Q: The target is a bacterial anti-sigma factor antagonist, with this sequence: MEVKSFVEEKTLIVAPSGKLDTFNAPKFGLELARLLEDKPESCLLDLSGVSFLSSSGLQVLLAGAKTSKKEGIQYRVFGMEEMVKDVFFLSGFDNFIESFETKQEALA

The starting binder is a nanobody, numbered sequentially along its chain: QVQLVETGGGLVQAGGSLRLSCAASGSTSGIANMGWFRQAPGKEREFVATIFLIEDTTYYADSVKGRFTISRDNGKNMVYLQMHSLKPEDTAIYYCAALVLLSDEGNEVVVYWGQGTQVTVSS

Structure prediction before any mutation:
């Protein structure tokens, strides 16, 4: 699994690619936590490269949301494929994490 | 394997009420959440409501908050969607969905779907 990250106009953009499964989710979680330590104003997760979202993957997304809320970081996701989106909404995550169809919509 | 069967759809006048039911059968012990989605003709499927089966926490789409209530029967693997103050915009096929954890060690999730039940709200 690759994770691309960069800062664009005070927004940290993080783009994991592949499966957020039991093997990859912990590694992504450590990288996301490290990136959030810089306390950006906003963090935007590009999930368009994510093909699978396990319960471990959901836990990592939630941990990022909790850290961001504690630190005052705006935390948003975009680009979910239909199956990933179904899991996200059915698990209630829309109530903790703002989600958008496109990067343009996700940028404030 | 989980099978979901929806009932309770129908035709109702605007401002009216309906109650949808969803019965889950099969390997139901792994179900973490049950909920409802809907799809109007020519539109993408949209989330309506979900309930966590362990703690009964509920979440709703903004468009239905205050009008719809999701609930369940602990003893029967039944989930309900009580719909009040129905609007023509609520016209759709309503699908029951179950989020299932396949294995503790695998951490895999799967969504099972019912066949859908039609709700039509006339103006």

A: All structures and binding outcomes here are computed from modelled interfaces, not measured.

Q: Leu99, in the binder's CDR3, rests against the target's Val87, Leu90 and Ser91. Assume Leu99→Gly is introduced. Is binding predicted to drop?

A: Yes, it is predicted to drop, and no reliable binding pose emerges. Glycine probably leaves a gap over this largely hydrophobic patch and loosens the loop. Leu99 stays.

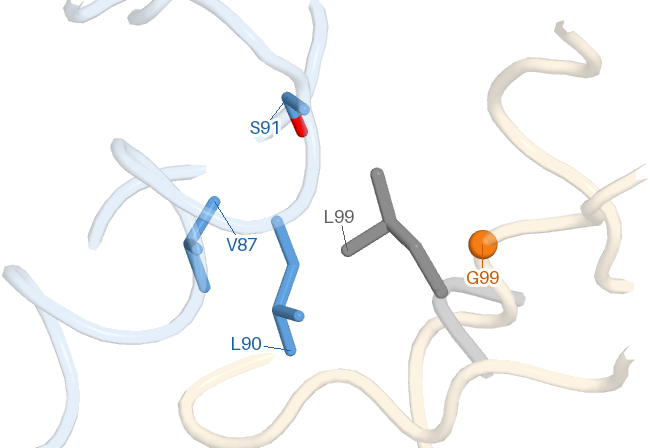
Leu99→Gly near the target's Val87, Leu90 and Ser91, with the old side chain gray, the new residue orange and target residues blue. In every panel, a dashed line is a polar contact in that particular model; some don't hold up in repeat predictions, and the text doesn't count them.

Q: The binder's Tyr59, in CDR2, lies against the target's Gly92, Asn95 and Phe96. Would Tyr59→Thr hurt its grip?

A: No, it is predicted to improve it. Thr59 touches and hydrogen-bonds to the target's Asn95, while the binder's Asn33 gains packing against Leu90. The new polar contact may offset the loss of the ring. This design becomes the parent sequence.

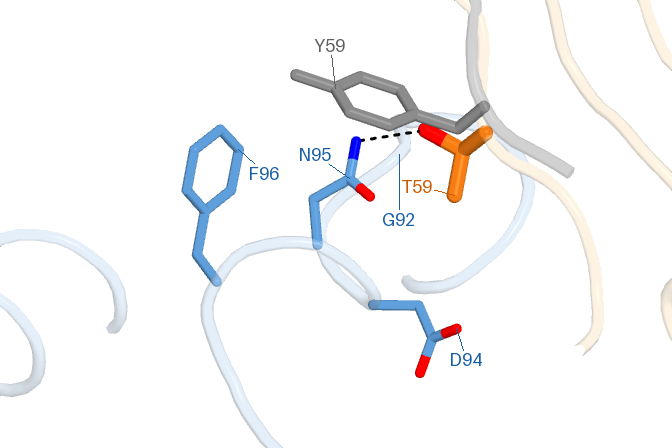
Tyr59→Thr beside the target's Gly92, Asp94, Asn95 and Phe96.

Q: Asn33, in CDR1, touches the target's Leu90 and hydrogen-bonds to its backbone. Would Asn33→Leu outcompete the parent sequence?

A: No, it is predicted to lose badly, with no dependable pose. Leucine is similar in size but its side chain cannot hydrogen-bond, so the target's backbone probably loses a needed partner. Asn33 is kept.

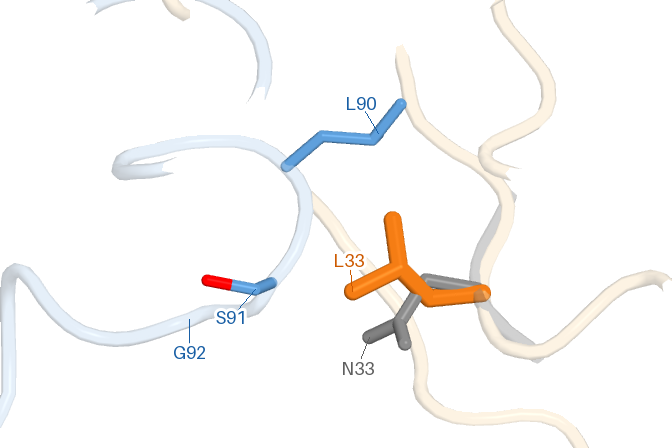
Asn33→Leu overlaid on the parent pose, near the target's Leu90, Ser91 and Gly92.

Q: In CDR3, Ala97 touches the target's Leu90, Leu99 covers Val87, Leu90 and Ser91, and Gly106 has no lasting contact. Tell me what Ala97→Pro, Leu99→Pro and Gly106→Gln together do to affinity.

A: They lower predicted affinity sharply, and the placement becomes uncertain. The prolines could distort the strand leading into CDR3, though no single mutation can be blamed. None is kept.

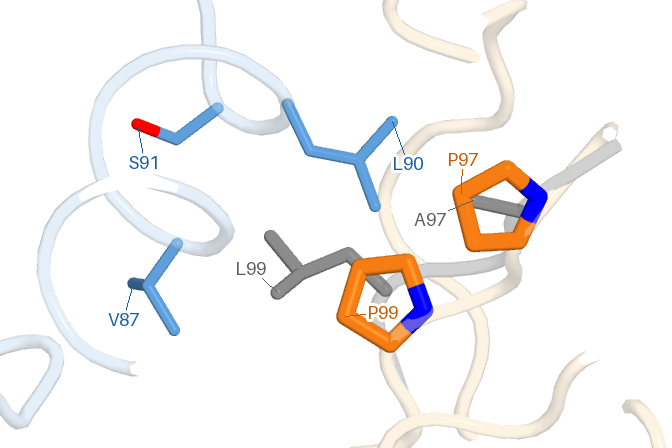
Ala97→Pro and Leu99→Pro overlaid on the parent pose, near the target's Val87, Leu90 and Ser91.

Q: The binder's Phe52 now has no stable contact, while its Glu108 leans on the target's own Phe52. Assume the binder takes Phe52→Thr and Glu108→Arg. Is binding predicted to drop?

A: No, it is predicted to rise, and both mutations carry forward. Thr52 makes no regular contact, Arg108 still lies on the target's Phe52, and the binder's Asn107 loses a hydrogen bond to Ser55. Arginine may suit an aromatic ring better than glutamate does, but the contacts neither explain the gain nor separate the mutations.

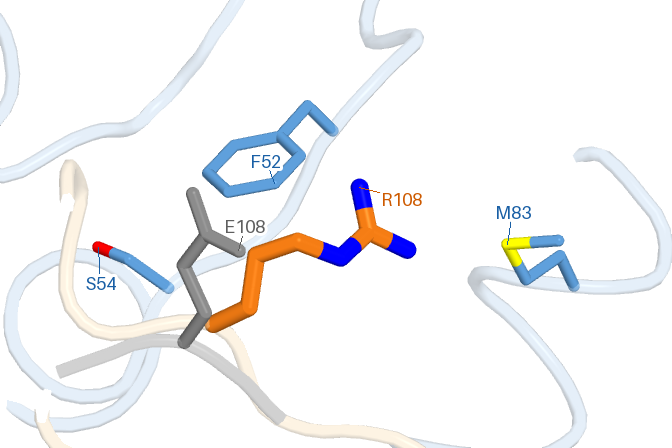
Glu108→Arg near the target's Phe52, Ser54 and Met83.

Q: The binder's Ala97 sits against the target's Leu90. Would Ala97→Tyr hurt its grip?

A: Yes, predicted binding is much weaker, with no convincing pose. Leu90 already reaches alanine's methyl group, so there is probably no room for a ring. Ala97 stays.

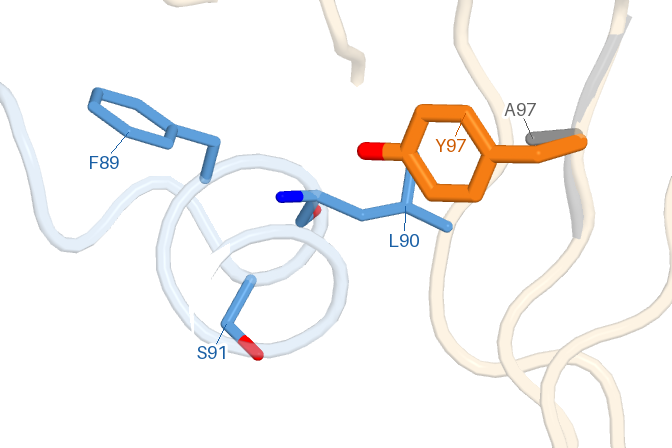
Ala97→Tyr overlaid on the parent pose, near the target's Phe89, Leu90 and Ser91.

Q: The binder's Thr59 touches the target's Gly92 and hydrogen-bonds to Asn95, Asn107 pairs backbone to backbone with Ser55, and Val111 touches Leu90. Would a design with Thr59→Tyr, Asn107→Asp and Val111→Pro outcompete the parent sequence?

A: Yes, it is predicted to, and it becomes the new parent sequence. Tyr59 again covers Gly92, Asn95 and Phe96, Asp107 keeps the Ser55 bond, and Pro111 meets Met83. The binder's Val109 also gains a backbone hydrogen bond to the target's Leu53. CDR3 may be better seated, though the credit belongs to the set. Threonine at 59 is evidently not essential.

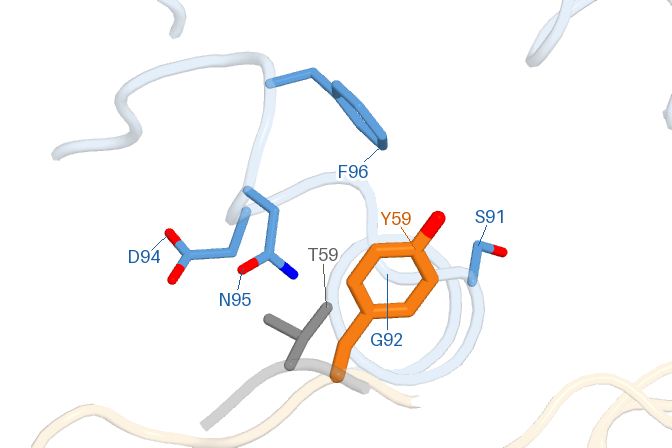
Thr59→Tyr beside the target's Ser91, Gly92, Asp94, Asn95 and Phe96.

Q: Met34, in CDR1, only grazes the target's Leu90. Tell me what Met34→Val does to affinity.

A: It leaves predicted affinity about unchanged. Valine is just as marginal a contact, probably because this position faces mainly into the nanobody. The parent sequence keeps Met34.

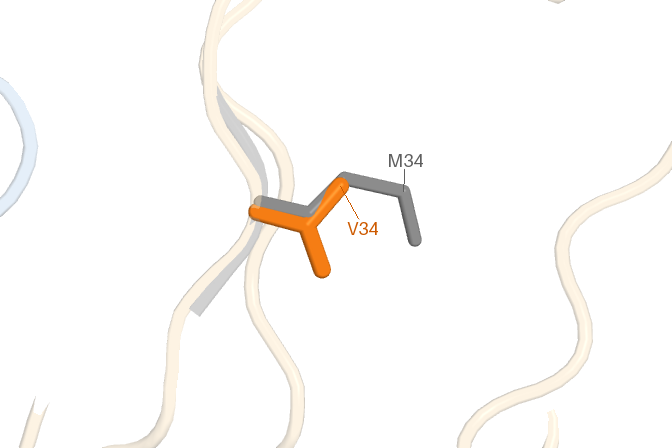
Met34→Val, with no target residue close enough to be drawn.

Q: Thr50, in CDR2, presses on the target's Leu90 and hydrogen-bonds to its backbone. Assume Thr50→Trp is introduced. Is binding predicted to drop?

A: Yes, it is predicted to drop steeply, leaving no trustworthy pose. Tryptophan removes the hydroxyl and probably crowds the space Leu90 occupies. Thr50 remains.

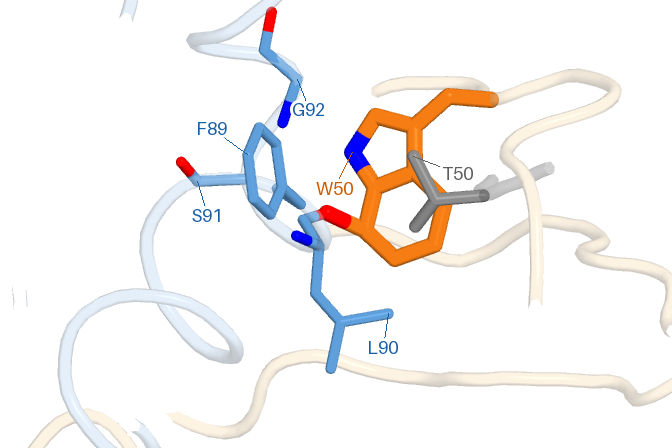
Thr50→Trp near the target's Phe89, Leu90, Ser91 and Gly92.

Q: The binder's Asp104 has no persistent contact, and Arg108 lies on the target's Phe52. Would Asp104→Ser with Arg108→Glu hurt its grip?

A: Yes, the pair is predicted to weaken binding and is dropped. Glu108 still touches Phe52, and Asp107 adds a hydrogen bond to the target's Ser55. But the binder's Val109 loses its backbone bond to Leu53 and its packing on Leu58 and Val87. The loop seems to shift, and either mutation could contribute.

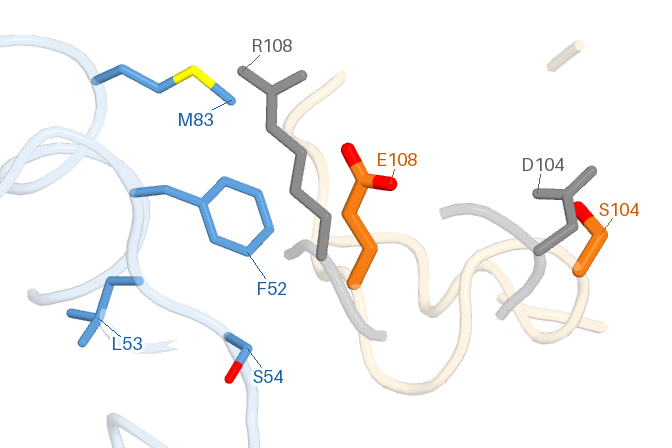
Arg108→Glu and Asp104→Ser, shown with the target's Phe52, Leu53, Ser54 and Met83.

Q: The binder's Asn33 bonds to the backbone of the target's Leu90, and Arg108 touches Phe52. Val109 bonds to Leu53's backbone and nestles among Ser54, Ser55, Leu58 and Val87. Would Asn33→Thr, Arg108→Tyr and Val109→Glu together outcompete the parent sequence?

A: No, the design is predicted to lose heavily and finds no reliable pose. Glutamate would put a charge into a partly hydrophobic site, and threonine may be too short to reach Leu90's backbone. These effects cannot be separated, and the parent sequence stands.

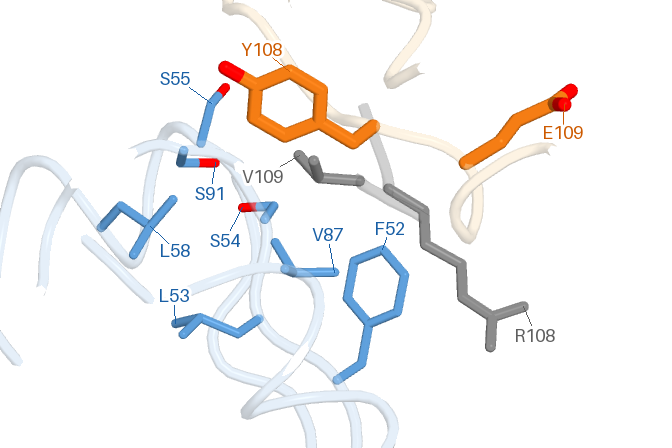
Val109→Glu and Arg108→Tyr near the target's Phe52, Leu53, Ser54, Ser55, Leu58, Val87 and Ser91.

Q: The binder's Asn33 bonds to the target's Leu90, Met34 brushes it, and Leu99 covers it along with Val87 and Ser91. Tell me what Asn33→His, Met34→Tyr and Leu99→Tyr do to affinity.

A: They greatly lower predicted affinity, and the pose is uncertain. The added rings plausibly overfill the region around Leu90 or disturb the nanobody's core, with no one culprit isolated. All are discarded.

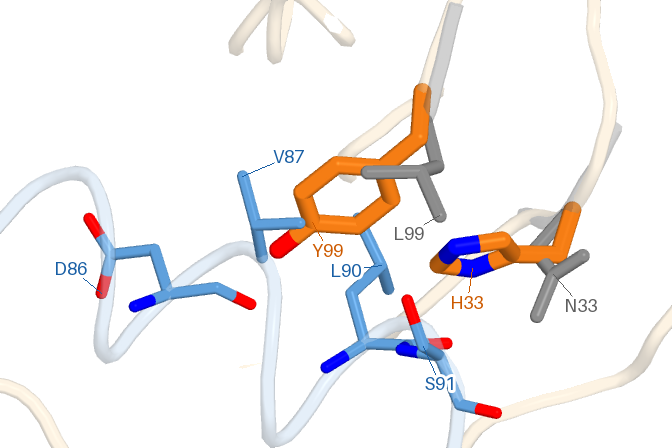
Leu99→Tyr and Asn33→His overlaid on the parent pose, near the target's Asp86, Val87, Leu90 and Ser91.

Q: The binder's Ala97 still touches the target's Leu90. Assume Ala97→Met is introduced. Is binding predicted to drop?

A: Yes, a large drop is predicted, without a credible pose. Methionine is flexible and hydrophobic, yet it fares as poorly as tyrosine, which suggests that size is the constraint. Ala97 is retained.

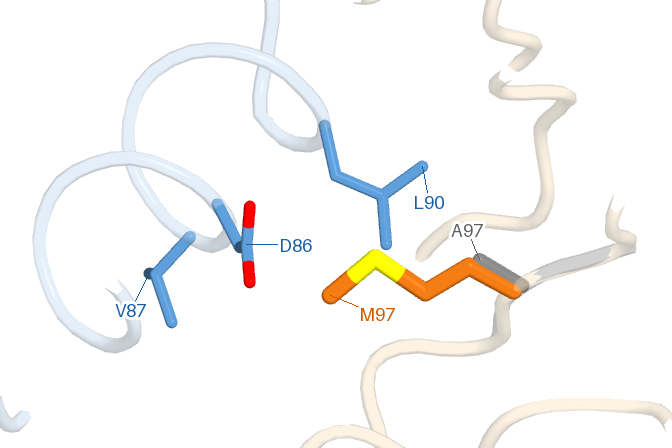
Ala97→Met overlaid on the parent pose, near the target's Asp86, Val87 and Leu90.

Q: The binder's Met34 skims the target's Leu90, and Arg108 rests on Phe52. Would Met34→Val with Arg108→Tyr hurt its grip?

A: Yes, predicted binding weakens, so neither is kept. Val34 has no lasting contact, Tyr108 touches the target's Asp21 and Phe52, and Asp107 gains hydrogen bonds to Thr22, Ser54 and Ser55. Yet the binder's Val109 again loses its Leu53 bond and its Leu58 packing. Since Met34→Val alone is neutral, Arg108→Tyr is the likelier cause. The added contacts apparently fail to make up for unseating Val109.

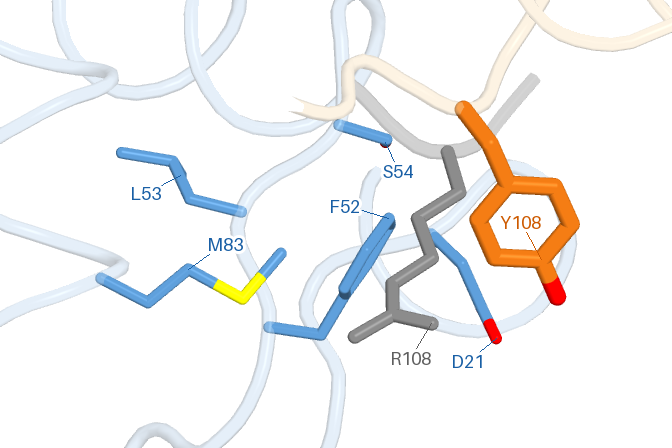
Arg108→Tyr near the target's Asp21, Phe52, Leu53, Ser54 and Met83.

Q: The binder's Leu99 covers the target's Val87, Leu90 and Ser91, and Asp107 pairs with Ser55's backbone. Would Leu99→Tyr with Asp107→Tyr outcompete the parent sequence?

A: No, it is expected to lose by a wide margin, with no dependable pose. Both designs containing Tyr99 fare badly, which is consistent with crowding, but neither tests it alone. The parent sequence is unchanged.

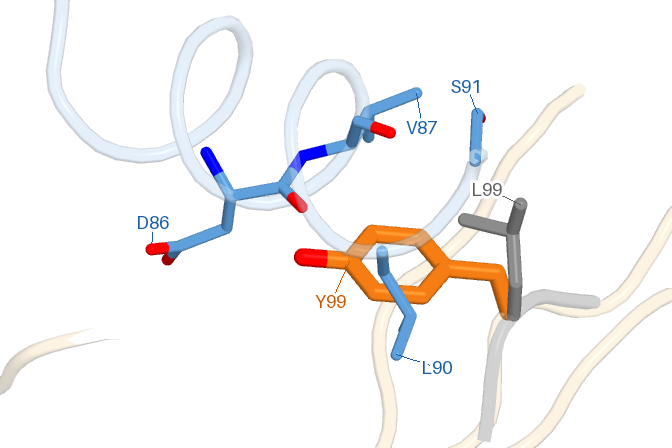
Leu99→Tyr overlaid on the parent pose, near the target's Asp86, Val87, Leu90 and Ser91.

Q: Leu101, in CDR3, makes only glancing contact with the target's Ser55. Tell me what Leu101→Ile does to affinity.

A: It raises predicted affinity, and the mutation is kept. Ile101 also just grazes Ser55, so the contacts do not explain the gain. Branching nearer the backbone might steady the loop.

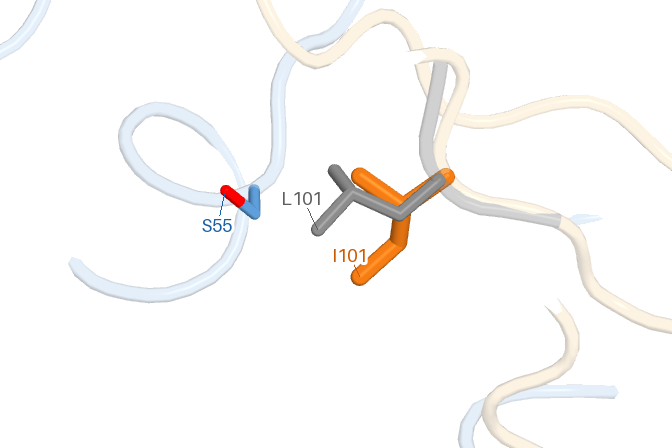
Leu101→Ile beside the target's Ser55.

Q: Which design is best overall?

A: That last one, which has a confidently modelled interface and is predicted to bind far better than the start. It carries Phe52→Thr, Leu101→Ile, Asn107→Asp, Glu108→Arg and Val111→Pro, with position 59 back at tyrosine: QVQLVETGGGLVQAGGSLRLSCAASGSTSGIANMGWFRQAPGKEREFVATITLIEDTTYYADSVKGRFTISRDNGKNMVYLQMHSLKPEDTAIYYCAALVILSDEGDRVVPYWGQGTQVTVSS

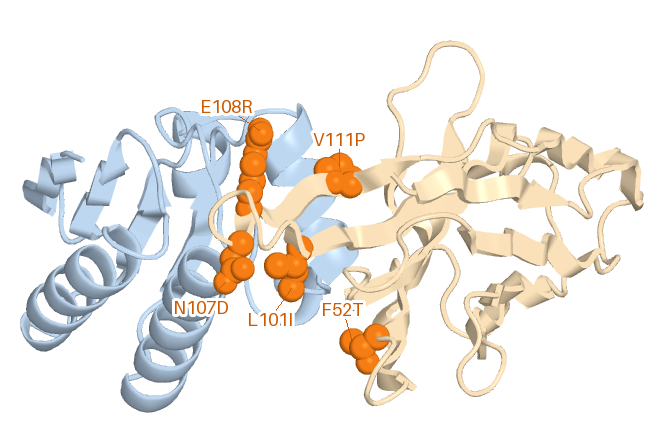
The final complex, with the target pale blue, the binder pale orange and side chains that differ from the start as orange spheres.

Q: What does this target want from a binder?

A: The predictions favor a close fit around the target's Leu90. That means small hydrogen-bonding side chains at the binder's Asn33 and Thr50, a tiny one at Ala97 and a medium aliphatic one at Leu99.

They also favor CDR3 lying along the target's Phe52 to Ser55, with the binder's Val109 bonded to Leu53's backbone and packed against Leu58 and Val87. Arg108 on the target's Phe52, Asp107, Pro111 and Ile101 accompany the best result, though only Ile101 is shown to help on its own. Position 59 accepts tyrosine or threonine near the target's Asn95.

The binder's framework supplies further contacts that no mutation probes: Phe37 on the target's Leu90, Phe47 on Phe89, Trp113 on Asp86, and Arg45 in salt bridges with Glu82 and Asp86.

The predictions argue against bulk at binder positions 50 and 97, glycine at 99, losing the hydrogen bond at 33, and adding peripheral contacts at the cost of Val109's fit.